Designing a minibinder against peptide deformylase

Peptide deformylase is the enzyme that removes the formyl group from the first methionine of newly made bacterial proteins. Our target comes from Candidatus Terrybacteria, and the sequence used may represent a single domain.

Target sequence: MPATQPSALVLRGHPALHAHADPVKDFLPLLALTQAMRQLMETHDGIGIAAPQVGESLRLFLVAKELFPPEVQNKLLSDVFVNAKIVRRSFKRIKDEEGCLSVPGVYGTVARPERITMESQTLSGKKFRIAASGLLARVLQHELDHLDGTLFIDKAVRETLHELLPDGTLQPWNP

The starting binder has 63 residues: MKEFLENLDKLTDEELEEFIEESFEKGFDAVIIDREEGYFPYNPKDSSKFILYDKKDKKYIEK

Predicted complex (target, then binder):
Amino acid sequence: MPATQPSALVLRGHPALHAHADPVKDFLPLLALTQAMRQLMETHDGIGIAAPQVGESLRLFLVAKELFPPEVQNKLLSDVFVNAKIVRRSFKRIKDEEGCLSVPGVYGTVARPERITMESQTLSGKKFRIAASGLLARVLQHELDHLDGTLFIDKAVRETLHELLPDGTLQPWNP
Amino acid sequence: MKEFLENLDKLTDEELEEFIEESFEKGFDAVIIDREEGYFPYNPKDSSKFILYDKKDKKYIEK
Repeated sequence: MPATQPSALVLRGHPALHAHADPVKDFLPLLALTQAMRQLMETHDGIGIAAPQVGESLRLFLVAKELFPPEVQNKLLSDVFVNAKIVRRSFKRIKDEEGCLSVPGVYGTVARPERITMESQTLSGKKFRIAASGLLARVLQHELDHLDGTLFIDKAVRETLHELLPDGTLQPWNP
Repeated sequence: MKEFLENLDKLTDEELEEFIEESFEKGFDAVIIDREEGYFPYNPKDSSKFILYDKKDKKYIEK
């Protein structure tokens, strides 16, 4: 089935989530795809979503618009990151909890560089860079991992992995 | 900071890194870097505090 059916996320095990995504060369089809991805991210209250999570093996992800100033959103950057790569990482790493809609109910602690500088293209193919720390740095790294076939559970401190059960209790989770 | 802002088109990679570090030291958690549109330090969790580069007047506007 075509992975451009953006009404549903794919889950752990889907081939797109475990593959190295392809660089984007044709930008024209991306508008419809990103609009659908954004709608899906917003419906699930996500702060990021990557194309592999909708079954598309493309180097494309979105970040919630709330993480950008309104004045910037409309002039310089969209919430869209195309062909992104990290060009600088801090040595200092910070642990914090992560979850992923493609691994429902599961959470774990992941150590990541505190600061990064990322190079990316917009929907029009224009290059830009973003240096980030804190939540934004973590989101950018999490979404970039999806493009490399990596889920947060692959990097999490194993003993911190846990599952939130329907009755609201937590229990250890093993991949 | 003002010196970097006046010379945006001429910044070396090293000068850009200094601008980024200065921005983090001033308490911003992100810096958007577009060599054509400018450099925008801001805080993703509180987007009401940010600096915009006015390319027409070559000025940074702190909000």

The site centers on an exposed target strand running from Lys126 to Ala132. On one side lie Arg88 and Arg115, and on the other is a largely hydrophobic patch that includes Phe68, Pro69, Val72, Leu76 and Leu77. The binder pairs its first strand with the target's, lays its first helix against the arginines and covers the patch with its sheet.

All structures and binding effects here are model predictions, so experiments might tell a different story. Each variant is made from, and compared with, the working design, meaning the best one so far. Substitutions are always in the binder, and they are dropped unless described as kept.

1. With Phe24 to His and Glu36 to Asp, predicted recognition of the target is poorer than in the starting design. Phe24, on the binder's first helix, rests against the target's Arg115, Ala131, Ala132 and Ser133, while Glu36 forms a salt bridge from a loop to the target's Lys126. The variant has no reliable bound structure. A more polar ring or a shorter acid could each be responsible.

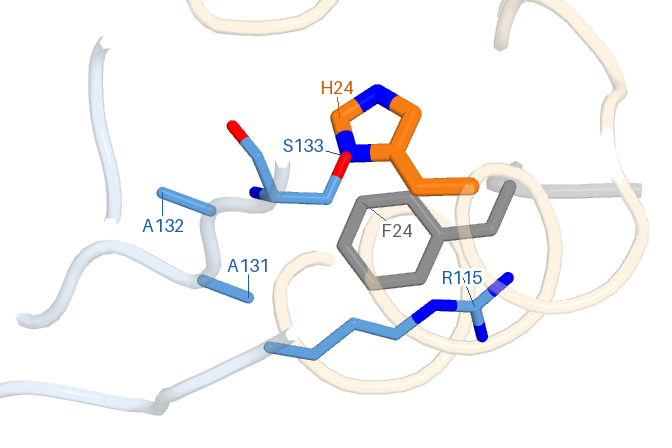
Phe24 to His, overlaid on the earlier design's pose near target Arg115 and Ala131 to Ser133, with the old side chain gray, the new one orange and target residues blue. These views use one predicted model apiece and draw its polar contacts as dashes; the discussion ignores those that don't recur across predictions.

2. The Ala30 to Leu change seems to hurt predicted binding. Ala30 sits in the binder's first strand and only grazes the target's Ala131, Ala132 and Leu136. With leucine there, the model cannot settle on a complex, which suggests that the space beside the paired strands is too tight for it.

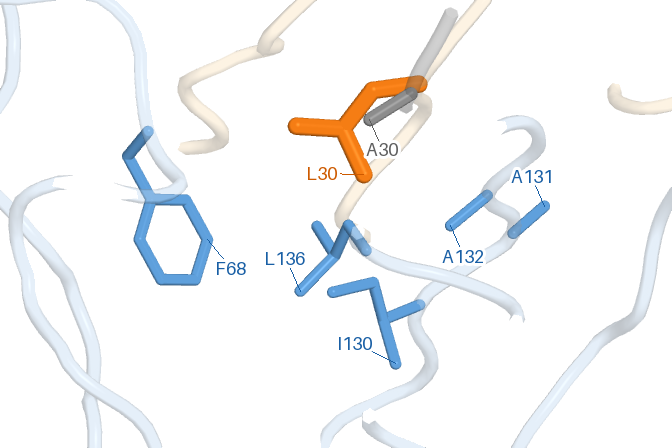
Ala30 to Leu, with target Phe68, Ile130, Ala131, Ala132 and Leu136.

3. Leu16 to Ile is a predicted gain for binding, and it is kept in the working design. Both side chains merely brush the target's Arg129 from the first helix. Elsewhere, binder Asp57 gains a salt bridge to Lys75 and binder Asp34 loses one to Lys126. These contacts offer no clear explanation for the gain.

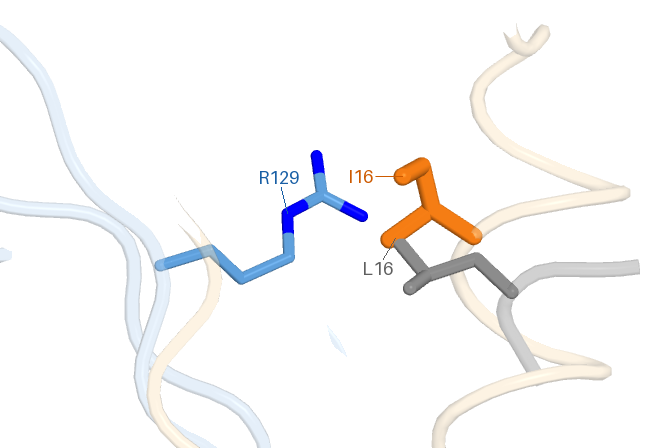
Leu16 to Ile, beside target Arg129.

4. With Ile32 to Tyr and Asp34 to Ser, engagement with the target is expected to intensify greatly, and both are kept. In the first strand, Ile32 lay against the target's Phe68, Leu77 and Ile130. Tyrosine instead packs against Leu76, Leu77, Ser78 and Phe128 and hydrogen bonds to the Leu76 backbone. Where Asp34 made only glancing contact, serine bonds to the target's Lys127 backbone and touches Phe128. A ring with a polar tip plausibly suits a greasy surface edged by exposed backbone, though the credit belongs to the pair.

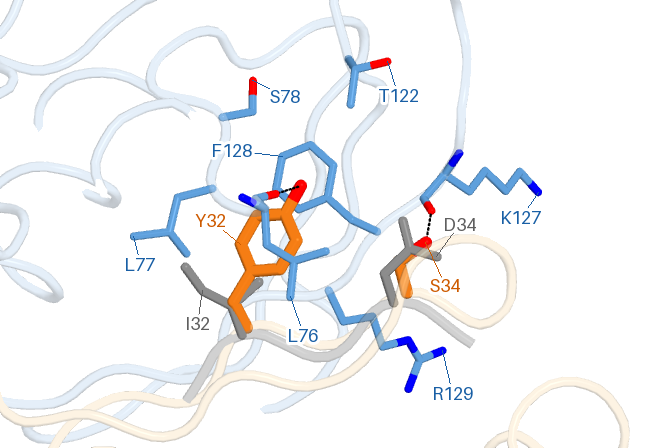
Ile32 to Tyr and Asp34 to Ser, with target Leu76 to Ser78 and Lys127 to Arg129.

5. In the variant combining Ala30 to Leu with Tyr39 to Phe, predicted recognition is far poorer than in the working design. Leu30 reaches the target's Pro69, Ile130 and Ala132, but binder Phe40 loses Val72 and binder Tyr42 loses Phe68. Position 39, in the second strand, gives up its faint touch on the target's Leu76. Leucine may be wedging the sheet away from the patch.

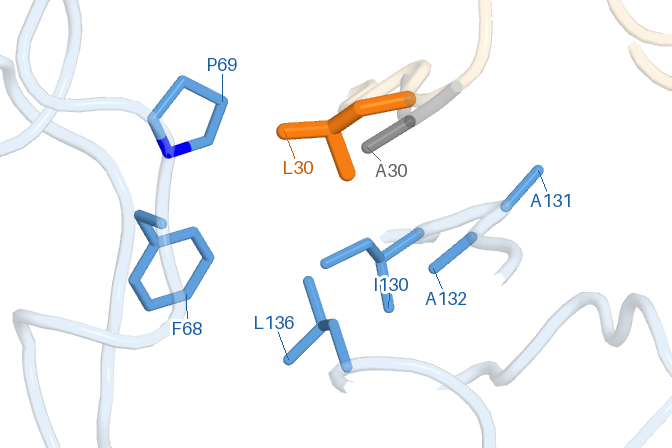
Ala30 to Leu, among target Phe68, Pro69, Ile130, Ala132 and Leu136.

6. Pairing Ala30 to Leu with Pro44 to Lys seems to hurt badly in the model. Pro44, in a binder loop, lay against the target's Leu136, whereas lysine finds no lasting partner. Leu30 makes the same contacts as in the previous variant, and Phe40 and Tyr42 suffer the same losses. That repetition points toward crowding by leucine, although the lysine may add to the cost.

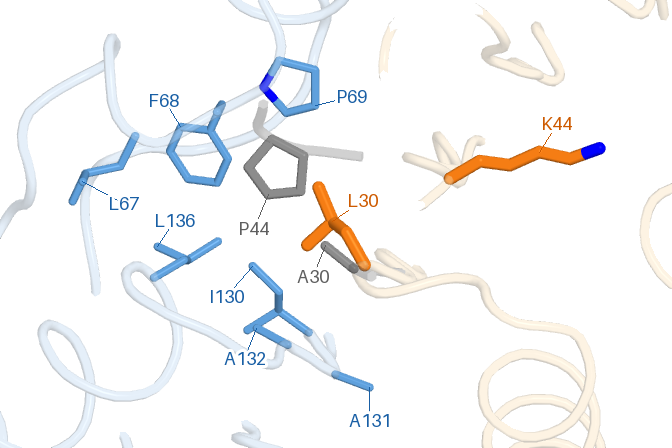
Ala30 to Leu and Pro44 to Lys, with target Leu67, Phe68, Pro69, Ile130 and Leu136.

7. Val31 to Thr with Tyr39 to Phe is a large predicted loss for binding. Threonine preserves the first strand's backbone hydrogen bond to the target's Ala131. Phe39 again loses touch with Leu76, and binder Ser34 lets go of Lys127 and Phe128. The missing hydroxyl at position 39 may matter, but its role is not evident from so slight a contact.

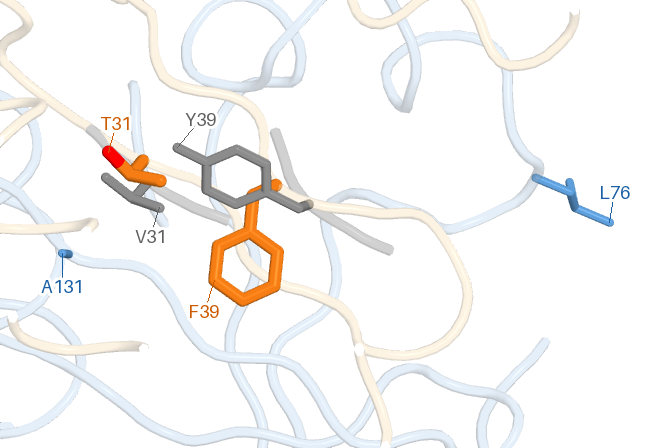
Val31 to Thr and Tyr39 to Phe, with target Leu76 and Ala131.

8. With Glu17 to Tyr and Tyr39 to Trp, predicted engagement fades sharply. Glu17 forms salt bridges from the first helix to the target's Arg88 and Arg129, which a neutral tyrosine cannot do, and tryptophan adds bulk where Tyr39 skimmed Leu76. No dependable complex emerges, so the cause remains open.

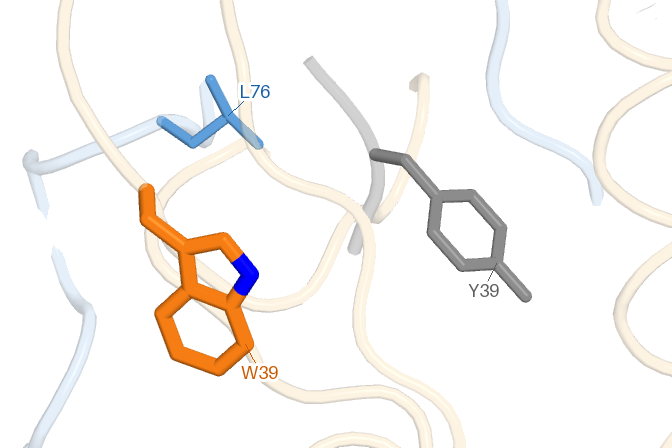
Tyr39 to Trp, overlaid on the earlier design's pose beside target Leu76.

9. In the Ala30 to Leu and Ser48 to Asn variant, predicted recognition is much poorer. Ser48 lies in a binder loop with no stable hold on the target, and the model cannot place this variant with confidence. Since leucine at position 30 also hurts on its own, it is the likelier cause.

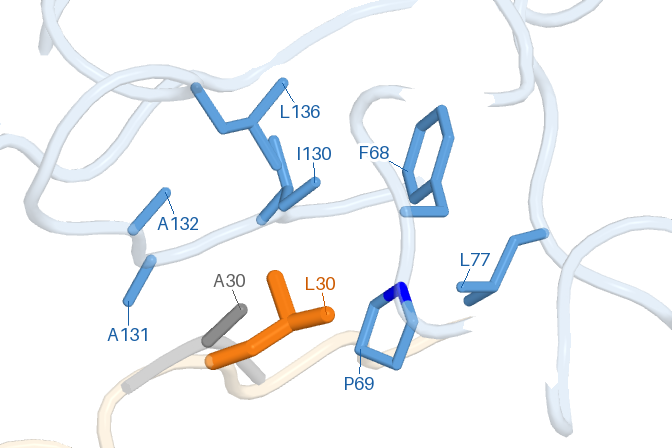
Ala30 to Leu, near target Phe68, Pro69, Leu77, Ile130 and Leu136.

10. Changing Ile33 to Asp and Tyr42 to Phe seems to hurt predicted binding severely. Ile33 pairs with the backbone of the target's Arg129 and packs against that residue, while Tyr42, in the second strand, covers Phe68 and Pro69. The variant's position on the target is uncertain. Aspartate is a poor strand former and might disrupt the pairing despite the nearby positive charge, but the loss of the tyrosine hydroxyl could also contribute.

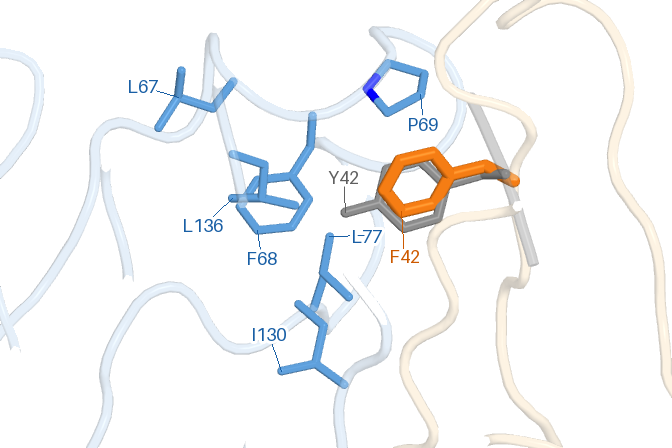
Tyr42 to Phe, with target Leu67, Phe68, Pro69 and Leu136.

11. Val31 to Thr with Pro41 to Leu is a predicted gain for binding, and both join the working design. Thr31 retains the backbone bond to the target's Ala131, and neither residue at position 41 contacts the target steadily. Next door, binder Phe40 picks up Phe68 and Leu76, while binder Tyr32 gains a bond to the Ser78 backbone and Ser34 loses its contacts. Removing a proline may let the second strand lie better against the patch, though neither substitution is tested alone.

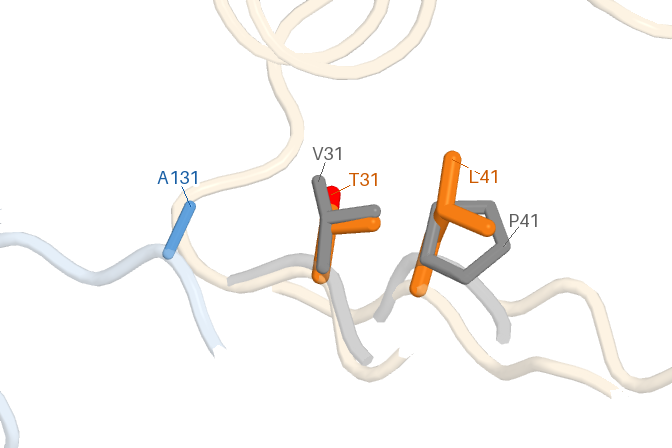
Val31 to Thr and Pro41 to Leu, with target Ala131.

12. The Tyr42 to Asn variant's predicted engagement falls away steeply. Tyrosine covers the target's Phe68 and Pro69 and, in the working design, hydrogen bonds to the Leu67 backbone. Asparagine retains only Pro69, and binder Phe40 slips off Phe68 and Leu76. A small polar side chain apparently leaves too much of the patch uncovered.

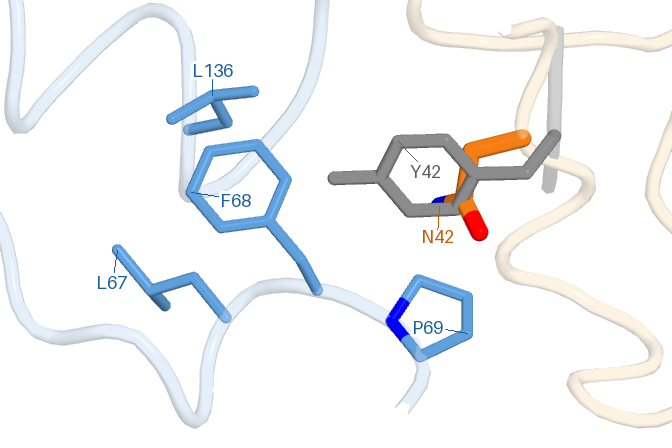
Tyr42 to Asn, with target Leu67, Phe68, Pro69 and Leu136.

13. In the Tyr42 to Trp variant, predicted recognition is about equal to that of the working design, which keeps its tyrosine. Tryptophan gives up the bond to the target's Leu67 but holds Phe68 and Pro69 and extends to Leu77 and Leu136. Broader packing seems to offset what is lost, suggesting that a large ring matters more here than that particular hydrogen bond.

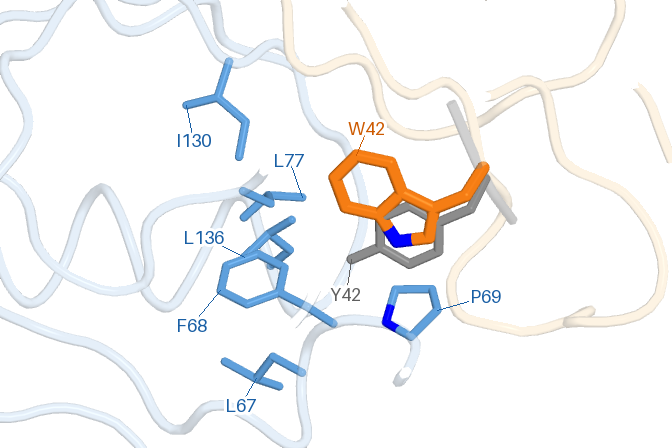
Tyr42 to Trp, with target Leu67, Phe68, Pro69, Leu77 and Leu136.

14. Changing Glu17 to Met and Tyr32 to Asp seems to hurt a great deal in the model. Methionine touches the target's Arg129 but forfeits the salt bridges. Aspartate keeps Leu77 while losing Leu76, Phe128 and the bond to Ser78. The whole binder shifts, and its Asp13 and Glu21 lose their salt bridges too. Removing a charge from among arginines and putting one on a hydrophobic surface are both likely to be costly.

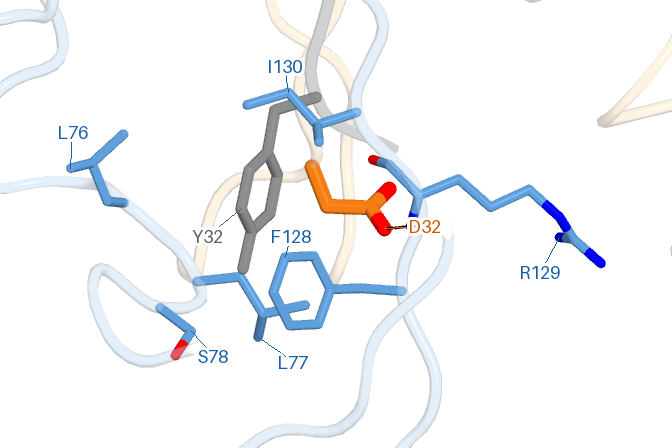
Tyr32 to Asp, with target Leu76 to Ser78 and Phe128 to Ile130.

15. Glu17 to Asp is predicted to be roughly binding-neutral, so glutamate stays. The shorter acid no longer reaches the target's Arg88 but keeps the salt bridge to Arg129. The contact with Arg88 therefore looks dispensable, at least while the other bridge remains.

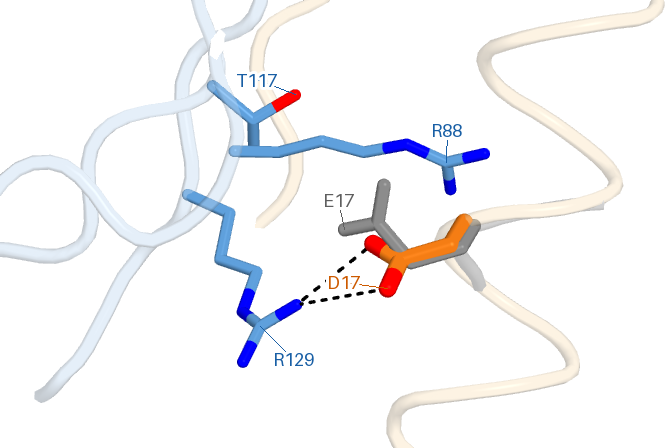
Glu17 to Asp, with target Arg88, Thr117 and Arg129.

16. The Phe40 to His variant's predicted engagement fades. From the second strand, phenylalanine spans the target's Phe68, Val72, Leu76 and Leu77, whereas histidine holds only Val72 and Leu77. Binder Tyr32 and Tyr42 also lose their hydrogen bonds to the target backbone. The smaller, more polar ring is probably a poor match for the middle of the patch.

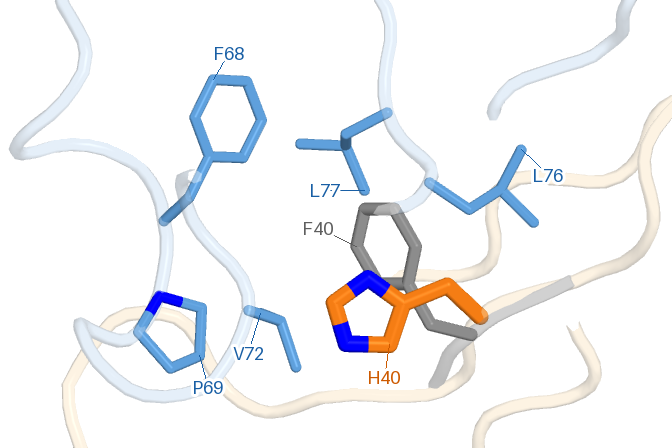
Phe40 to His, among target Phe68, Pro69, Val72, Leu76 and Leu77.

17. In the Ala30 to Lys variant, predicted recognition is far poorer. Alanine sits against the target's Ala132, while lysine contacts Leu136 instead and finds no salt bridge. The adjacent binder Asp29 loses a hydrogen bond to Ser133. As with leucine, the side chain seems too large for this spot, and its charge may make matters worse.

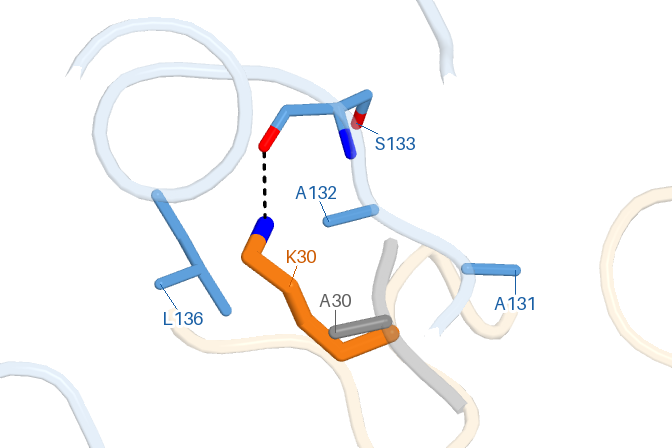
Ala30 to Lys, with target Ala131, Ala132, Ser133 and Leu136.

18. Changing Glu37 to Pro and Tyr42 to Gln seems to hurt predicted binding heavily. Glu37, in the second strand, forms a salt bridge with the target's Lys126, and Tyr42 covers Phe68 and Pro69. The model finds no convincing placement for the variant. Proline removes a charge and constrains the backbone, while glutamine removes the ring, so either could be the cause.

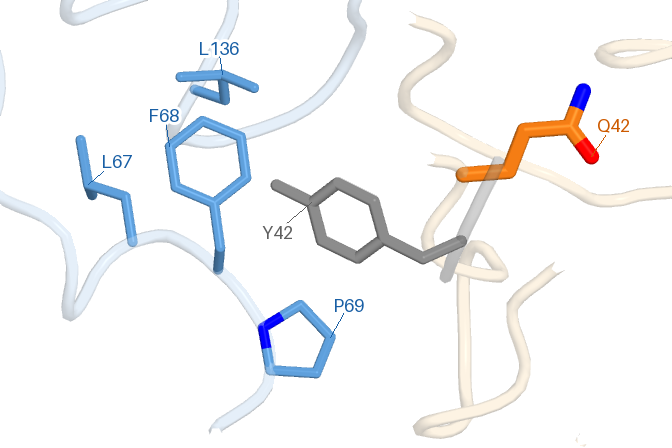
Tyr42 to Gln, with target Leu67, Phe68, Pro69 and Leu136.

19. Tyr32 to Phe with Leu52 to Asn is a large predicted loss for binding. Phenylalanine keeps the tyrosine's packing and adds the target's Phe68 and Ile130, but cannot bond to the Ser78 backbone. In the third strand, Leu52 rested on the target's Val72, whereas asparagine only brushes Lys75. Binder Phe40 also loses Phe68. The extra packing evidently does not compensate, though the effects of the two substitutions cannot be separated.

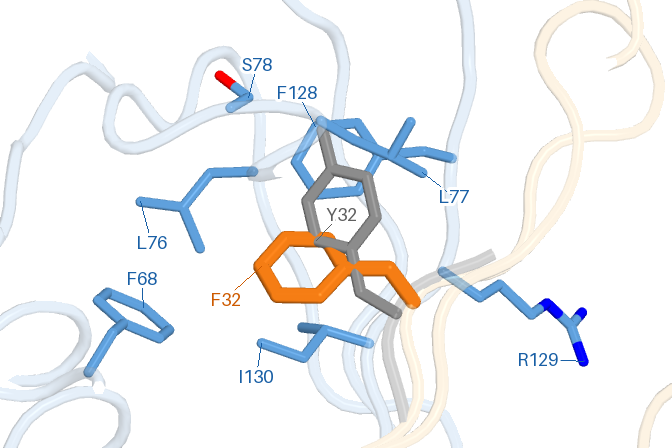
Tyr32 to Phe, with target Phe68, Leu76 to Ser78, Phe128 and Ile130.

The best design overall is variant 11, which carries Leu16 to Ile, Val31 to Thr, Ile32 to Tyr, Asp34 to Ser and Pro41 to Leu. It is predicted to bind far better than the starting design, and its interface is modelled with confidence.

Final sequence: MKEFLENLDKLTDEEIEEFIEESFEKGFDATYISREEGYFLYNPKDSSKFILYDKKDKKYIEK

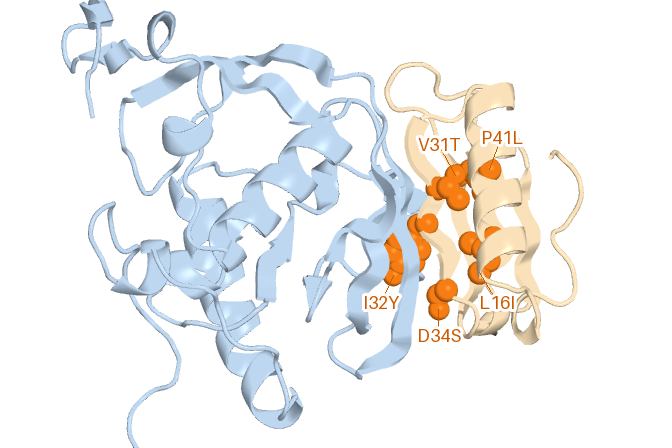
The whole final complex, with the target pale blue, the binder pale orange and side chains that differ from the start shown as orange spheres.

The predictions favor a binder that pairs residues 29, 31 and 33 with the backbone of the target's Ser133, Ala131 and Arg129, and keeps a small alanine at position 30. Over the hydrophobic patch they favor aromatic side chains: Phe40 in the middle, tyrosine or tryptophan at 42 against Phe68 and Pro69, and Tyr32 reaching toward the Ser78 backbone. On the helix, glutamate or aspartate at 17 suits the target's Arg129.

Bulk at position 30, histidine at 40 and asparagine at 42 are the clearest things to avoid. Paired substitutions suggest, less firmly, keeping the binder's Phe24, Ile33, Tyr39 and Leu52 and the glutamates facing the target's Lys126, and avoiding a charge at 32 or a proline in the second strand.